A lone tyrosine is the only aromatic residue at this site on YazB, an uncharacterized HTH-type transcriptional regulator from Bacillus subtilis. It lies in a loop, on a surface formed by both helices and loops.

Target sequence: MEAEIWGRRIRAFRKLKGYTQEGFAKALGISVSILGEIERGNRLPSAAIIQDAADVLNISADELAPPEK

Starting binder, a 126-residue nanobody (VHH): EVQLVESGGGLVQPGGSLRLSCAASGFDIGERAMYWVRQAPGKGLEWVATIGAGEGGIYYVDSVKGRFTISRDNAKKSLYLQMNSLRAEDTAVYYCARLGRNPSGSLYEPFGAAYRGQGTLVTVSS

Folding the sequences together gives this model.
């Protein structure tokens, strides 16, 4: 799974729900730098981060995941 | 079934220390972000600390920075809050928490979206 696709989706959902990067990072328990790397596609989010992000955003992990080809 | 059970509260004098524990079952505590929140008498819930999944980051509310330490022991399925230099304003019921899918609350108030236990009372008084 490409880190760029995950990063774009996480950023899009974060912005849609009205969270700043700082606030989202704090809720996930990761640094703002790591979140920035994830959103820019420079770091693949772990399964743990994906699940916590989905819960924070009040969506399912399947909805957060990139579409299957 | 997710369960969280807090313990370790008690009566302590100002300047004293307590260590709170949270026993977790029904999920892998290392795979989720975990939180401590507290509720002072007659007040709303206040977020105290976050520890992220894995080797995740740690955040504290400004009023406890340098005095409180959140930690986790995955083998013992336990979350801890070491509280030092306690003050009267730290008097509260303390809860550990984990997020759930069914939140109506905000990202900054995990108690509204989270599983939590019954709480453990900390009283700081002379």
């Amino acid at each position: 799974m490409e880190a760029e696709i995950w990063g774009r989706r996480i950023r899009a959902f974060r912005k849609l729900k009205g969270y700043t990067q700082e606030g989202f990072a704090k809720a996930l328990g990761i640094s703002v730098s790591i979140l920035g790397e994830i959103e820019r596609g420079n770091r693949l989010p772990s399964a743990a981060i994906i699940q916590d992000a989905a819960d924070v955003l009040n969506i399912s992990a399947d909805e957060l995941a990139p579409p299957e080809k | 079934e997710v369960q969280l059970v807090e313990s370790g509260g008690g009566l302590v004098q100002p300047g004293g220390s307590l260590r709170l524990s949270c026993a977790a079952s029904g999920f892998d505590i290392g795979e989720r972000a975990m939180y401590w929140v507290r509720q002072a008498p007659g007040k709303g819930l206040e977020w105290v600390a976050t520890i992220g999944a894995g080797e995740g980051g740690i955040y504290y509310v400004d009023s406890v920075k340098g005095r409180f330490t959140i930690s986790r022991d995955n083998a013992k399925k336990s979350l801890y809050l070491q509280m030092n230099s306690l003050r009267a304003e730290d008097t509260a019921v303390y809860y550990c928490a984990r997020l759930g899918r069914n939140p109506s609350g905000s990202l900054y108030e995990p108690f509204g979206a989270a599983y939590r236990g019954q709480g453990t009372l900390v009283t700081v008084s002379s």

All structures and binding outcomes here were computed, not measured. Residues are numbered sequentially along each chain, not by an antibody scheme. Each mutant was made from the best binder so far, called the template.

## Mutant 1: Gly57Glu

Gly57Glu was predicted to be neutral for binding. It added an acidic side chain to CDR2, but neither the starting binder nor the mutant could be placed reliably on the target, so there were no contacts to compare. The change was not kept.

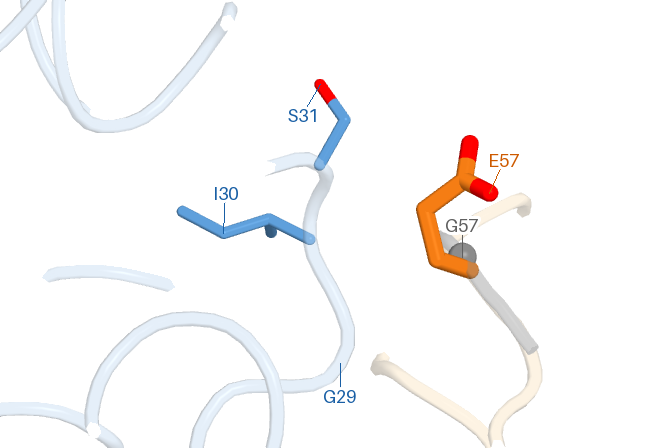
Gly57Glu with target Gly29, Ile30 and Ser31, showing the old residue in gray, the new in orange and the target in blue. In every panel, a dashed line is a polar contact in that particular model; a bond that most other predictions lack is treated as absent in the text.

## Mutant 2: Gly100Arg + Arg101Leu

Carrying Gly100Arg + Arg101Leu, the nanobody was expected to bind more weakly than the template. The pair shifted a positive charge one position along CDR3 and replaced a flexible glycine. Docking remained uncertain, leaving the decline unexplained, and both changes were dropped.

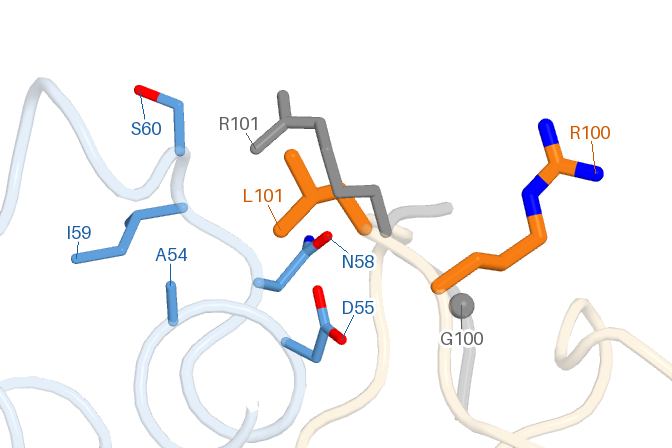
Gly100Arg + Arg101Leu with target Asp55, Asn58, Ile59 and Ser60.

## Mutant 3: Arg32Ser

With Arg32Ser in place, predicted binding fell. CDR1 gave up a long, basic side chain for a short, polar one. Neither version had a dependable binding mode, so no particular contact could be blamed. Arg32 stayed.

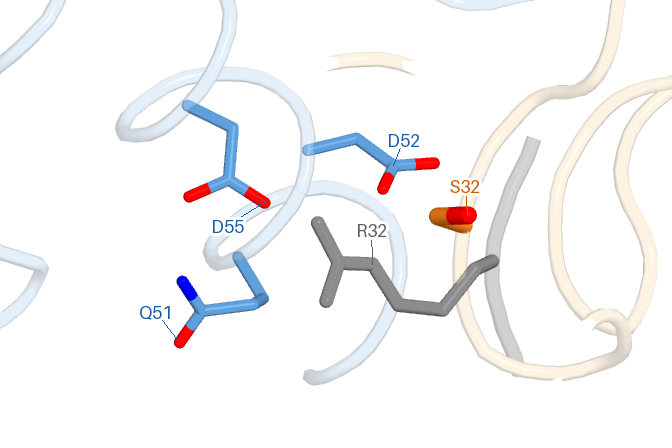
Arg32Ser with target Gln51, Asp52 and Asp55.

## Mutant 4: Leu99Pro + Pro110Ile

For Leu99Pro + Pro110Ile, the modelled consequence was a large improvement in binding. The previously unplaced binder now docked in a defined way, with Pro99 against target Val56, while Ile110 made no consistent target contact.

Proline restricts the backbone, so adding one and removing another may have reshaped CDR3 to suit the site. Neither change was tried alone, so neither can be credited separately. This mutant became the template.

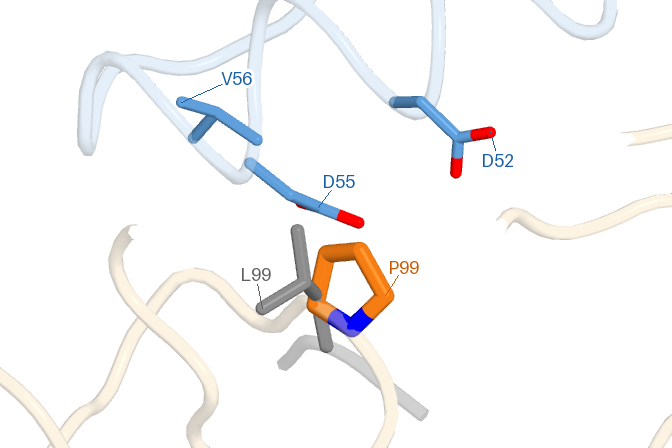
Leu99Pro with target Asp52, Asp55 and Val56.

## Mutant 5: Arg101Phe

Computed against the template, Arg101Phe came out about level for binding. In CDR3, Arg101 had lain against target Asp55, Ile59 and Ser60 and hydrogen-bonded to the Ile59 backbone. Phenylalanine, whose ring cannot donate such a bond, kept only the packing with Ile59. A new hydrogen bond from binder Tyr108 to target Asn58 may have offset the loss. The template was unchanged.

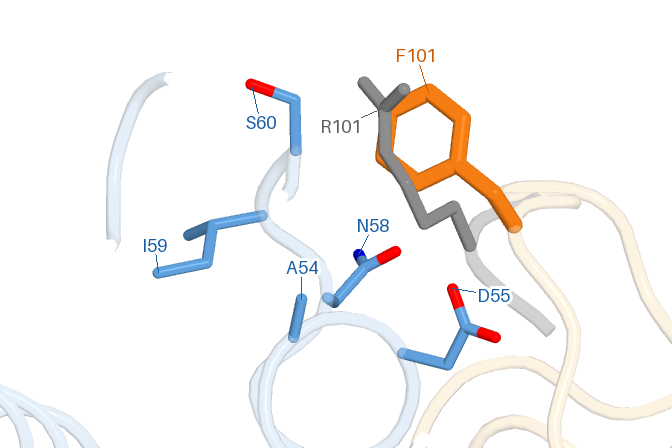
Arg101Phe with target Asp55, Asn58, Ile59 and Ser60.

## Mutant 6: Ser104Gly + Phe111Tyr

The model suggested that Ser104Gly + Phe111Tyr left affinity about where it was. CDR3 position 104 had no lasting target contact in either form. Phe111 had rested on target Ala27, and tyrosine reached Gly23 as well.

Elsewhere, binder Leu107 met target Lys17 and Asn58, while binder Trp47 and Arg101 lost touch with target Lys26 and Asp55, respectively. Gains and losses apparently balanced, and neither change was kept.

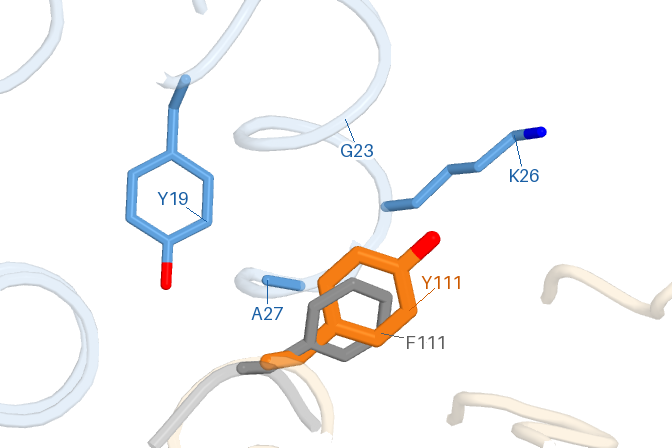
Phe111Tyr with target Tyr19, Gly23, Lys26 and Ala27.

## Mutant 7: Thr50His + Gly100Tyr

Thr50His + Gly100Tyr was predicted to be strongly unfavorable for binding. Thr50 in CDR2 had hydrogen-bonded to the backbone of target Lys26, and Gly100 in CDR3 had grazed target Asp55. The mutant no longer docked reliably. Either ring could have crowded a place where the binder approached the target closely, but their effects were not separated. Both were discarded.

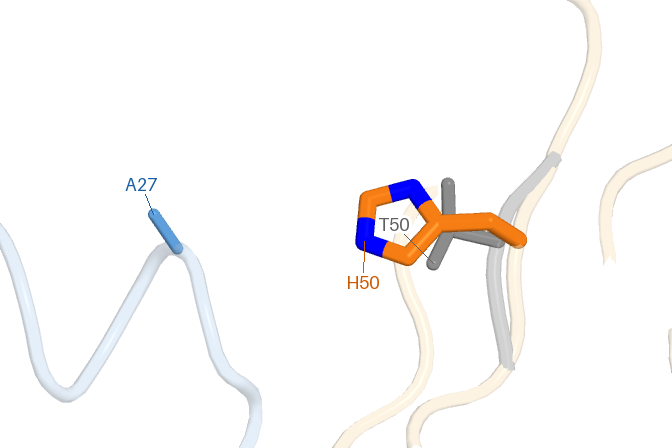
Thr50His with target Ala27, the old binder superimposed on the new pose.

## Mutant 8: Ala33Trp + Tyr59Lys

Carrying Ala33Trp + Tyr59Lys, the nanobody was modelled as a far weaker binder than the template. The backbone of Ala33 in CDR1 had hydrogen-bonded to target Asp52. Tyr59 in CDR2 had covered target Ala25, Lys26, Gly29 and Ile30 and hydrogen-bonded to the Ile30 backbone.

No clear binding mode survived. Tryptophan may have been too bulky, lysine may have been a poor substitute for a flat ring, or both. The template stood.

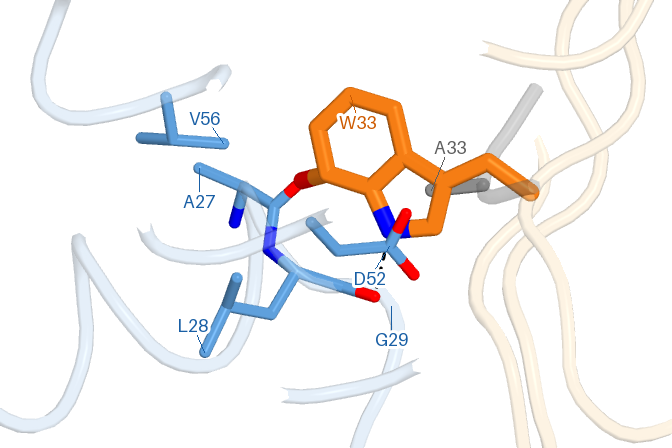
Ala33Trp with target Ala27, Leu28, Asp52 and Val56.

## Mutant 9: Asn102Arg

With Asn102Arg in place, predicted binding rose. Asn102 in CDR3 had only brushed target Asn58. Arginine packed against that residue, hydrogen-bonded to it through its own backbone, and also bonded to the backbones of target Asp55 and Val56. Those residues lie at the end of a helix, where free carbonyl oxygens probably suited a long, positively charged donor.

Binder Arg101 gained a hydrogen bond to target Asn58 but left Asp55 and Ser60, and binder Trp47 left target Lys26. The mutant became the template.

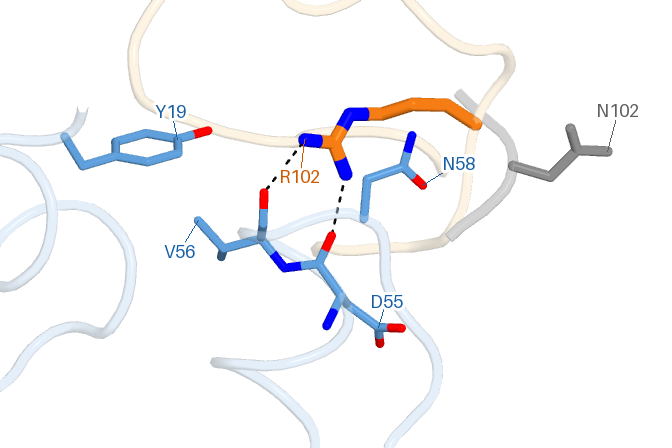
Asn102Arg with target Tyr19, Asp55, Val56 and Asn58.

## Mutant 10: Arg101Met

For Arg101Met, the computed result was poorer binding. Methionine preserved the packing with target Ile59 but lost both packing and hydrogen bonding with Asn58. Neighboring binder Arg102 also lost its hydrogen bonds to target Asp55, Val56 and Asn58, although binder Arg32 and Trp47 picked up contacts with target Gln51 and Lys26, respectively.

Arg101 may have helped hold Arg102 in position, which would explain why phenylalanine had been tolerated before Arg102 was present. Arg101 was retained.

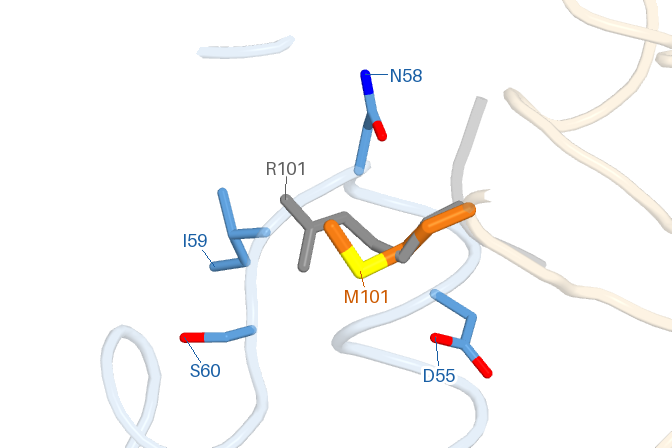
Arg101Met with target Asp55, Asn58, Ile59 and Ser60.

## Mutant 11: Arg32Tyr + Thr50Asp

Computed against the template, Arg32Tyr + Thr50Asp was sharply negative for binding. Arg32 had formed salt bridges with target Asp52 and Asp55, and Thr50 had hydrogen-bonded to the target Lys26 backbone. The mutant's placement became uncertain. Removing a positive charge and adding a negative one plausibly suited this acidic patch poorly, though either change might have dominated. Neither was carried forward.

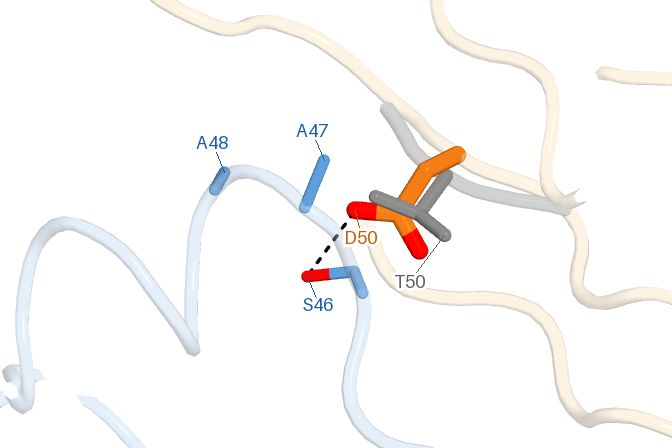
Thr50Asp with target Ser46, Ala47 and Ala48, the old binder superimposed on the new pose.

## Mutant 12: Ala33Arg + Tyr59Trp

The model suggested that Ala33Arg + Tyr59Trp left affinity far lower than before. The arrangement that had held Ala33 at target Asp52 and Tyr59 across target Ala25, Lys26, Gly29 and Ile30 gave way to no reliable alternative. Position 33 may again have lacked room, or tryptophan may have failed to match tyrosine's shape and hydroxyl. The pair was dropped.

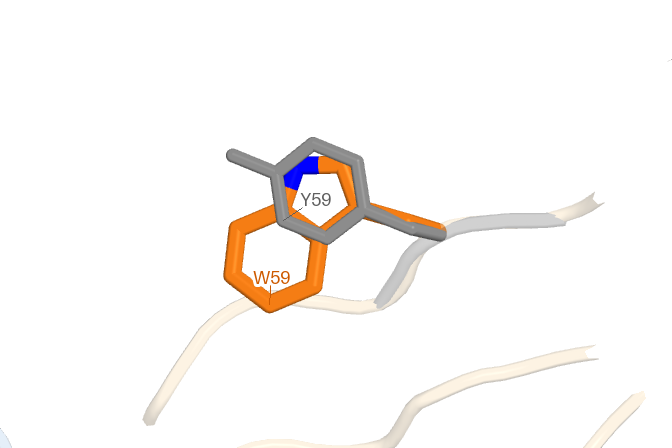
Tyr59Trp, the old binder superimposed on the new pose, with no target residue near enough to draw.

## Mutant 13: Gly57Thr

Gly57Thr was predicted to be slightly favorable for binding. Threonine kept the backbone-to-backbone hydrogen bond with target Gly29, and added packing against Ile30 and a hydrogen bond to the Ser31 backbone. A small side chain offering both a methyl and a hydroxyl seemed to suit this target loop. Glutamate had been tried here only in a binder without a defined pose, so the two were not directly comparable. The mutant became the template.

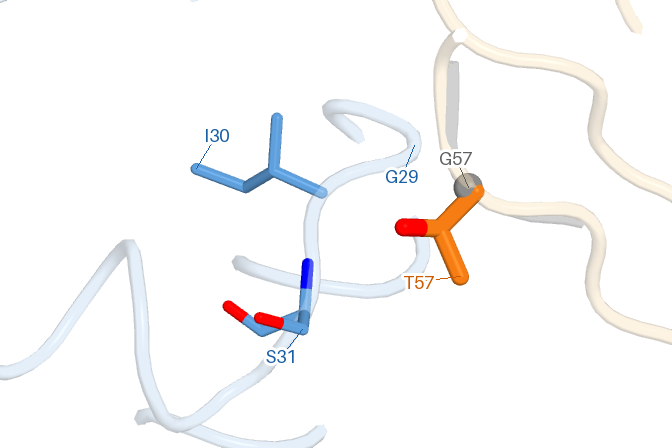
Gly57Thr with target Gly29, Ile30 and Ser31.

## Mutant 14: Tyr59Ile + Pro99Ile

Carrying Tyr59Ile + Pro99Ile, the nanobody was expected to bind far more weakly than the template. Ile59 of the binder touched only target Lys26, giving up Ala25, Gly29 and Ile30 along with tyrosine's hydrogen bond. Ile99 kept target Val56 and added Asp55. Binder Trp47 also reached target Lys26, and binder Leu107 reached target Lys17 and Gly18.

The added packing apparently could not make up for losing the tyrosine, proline's rigidity, or both. Neither change was kept.

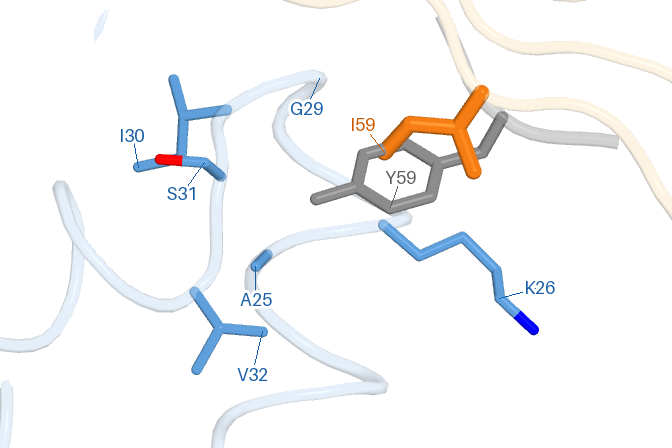
Tyr59Ile with target Ala25, Lys26, Gly29 and Ile30.

## What the target wants from a binder

The best design carried Gly57Thr + Leu99Pro + Asn102Arg + Pro110Ile. It had a confidently modelled interface and was predicted to bind far better than the starting nanobody.

Final sequence: EVQLVESGGGLVQPGGSLRLSCAASGFDIGERAMYWVRQAPGKGLEWVATIGAGEGTIYYVDSVKGRFTISRDNAKKSLYLQMNSLRAEDTAVYYCARPGRRPSGSLYEIFGAAYRGQGTLVTVSS

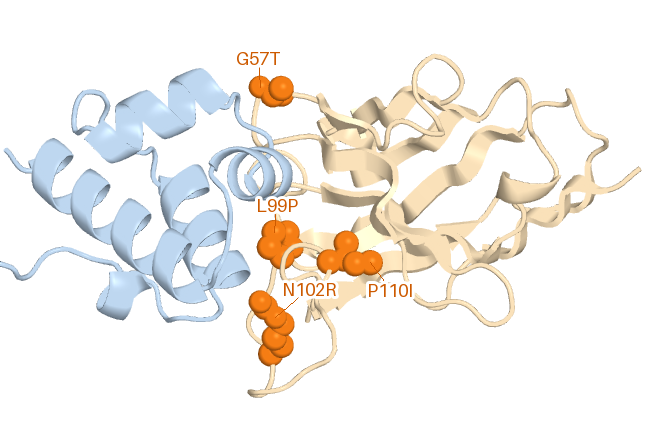
The final complex, with the target in pale blue, the binder in pale orange and side chains that differ from the start as orange spheres.

Around the target's acidic helix and the loop after it, the predictions favored positively charged hydrogen-bond donors. Binder Arg32 paired with target Asp52 and Asp55, Arg102 met the backbone of target Asp55 and Val56, and Arg101 engaged target Asn58 and Ile59. Nearby they favored binder Pro99 against target Val56, accompanied by Ile110.

Along target Ala25 to Ser31, they favored aromatic packing and hydrogen bonds to the backbone. Binder Tyr59 spread across this stretch, Tyr35, Thr50 and Thr57 bonded to its backbone, and Phe111 rested on target Lys26 and Ala27.

The predictions argued against bulky residues at binder positions 33 and 100 and against replacing Thr50 or Tyr59, although all of that evidence came from paired changes. They also favored keeping Arg32, and keeping Arg101 once Arg102 was beside it.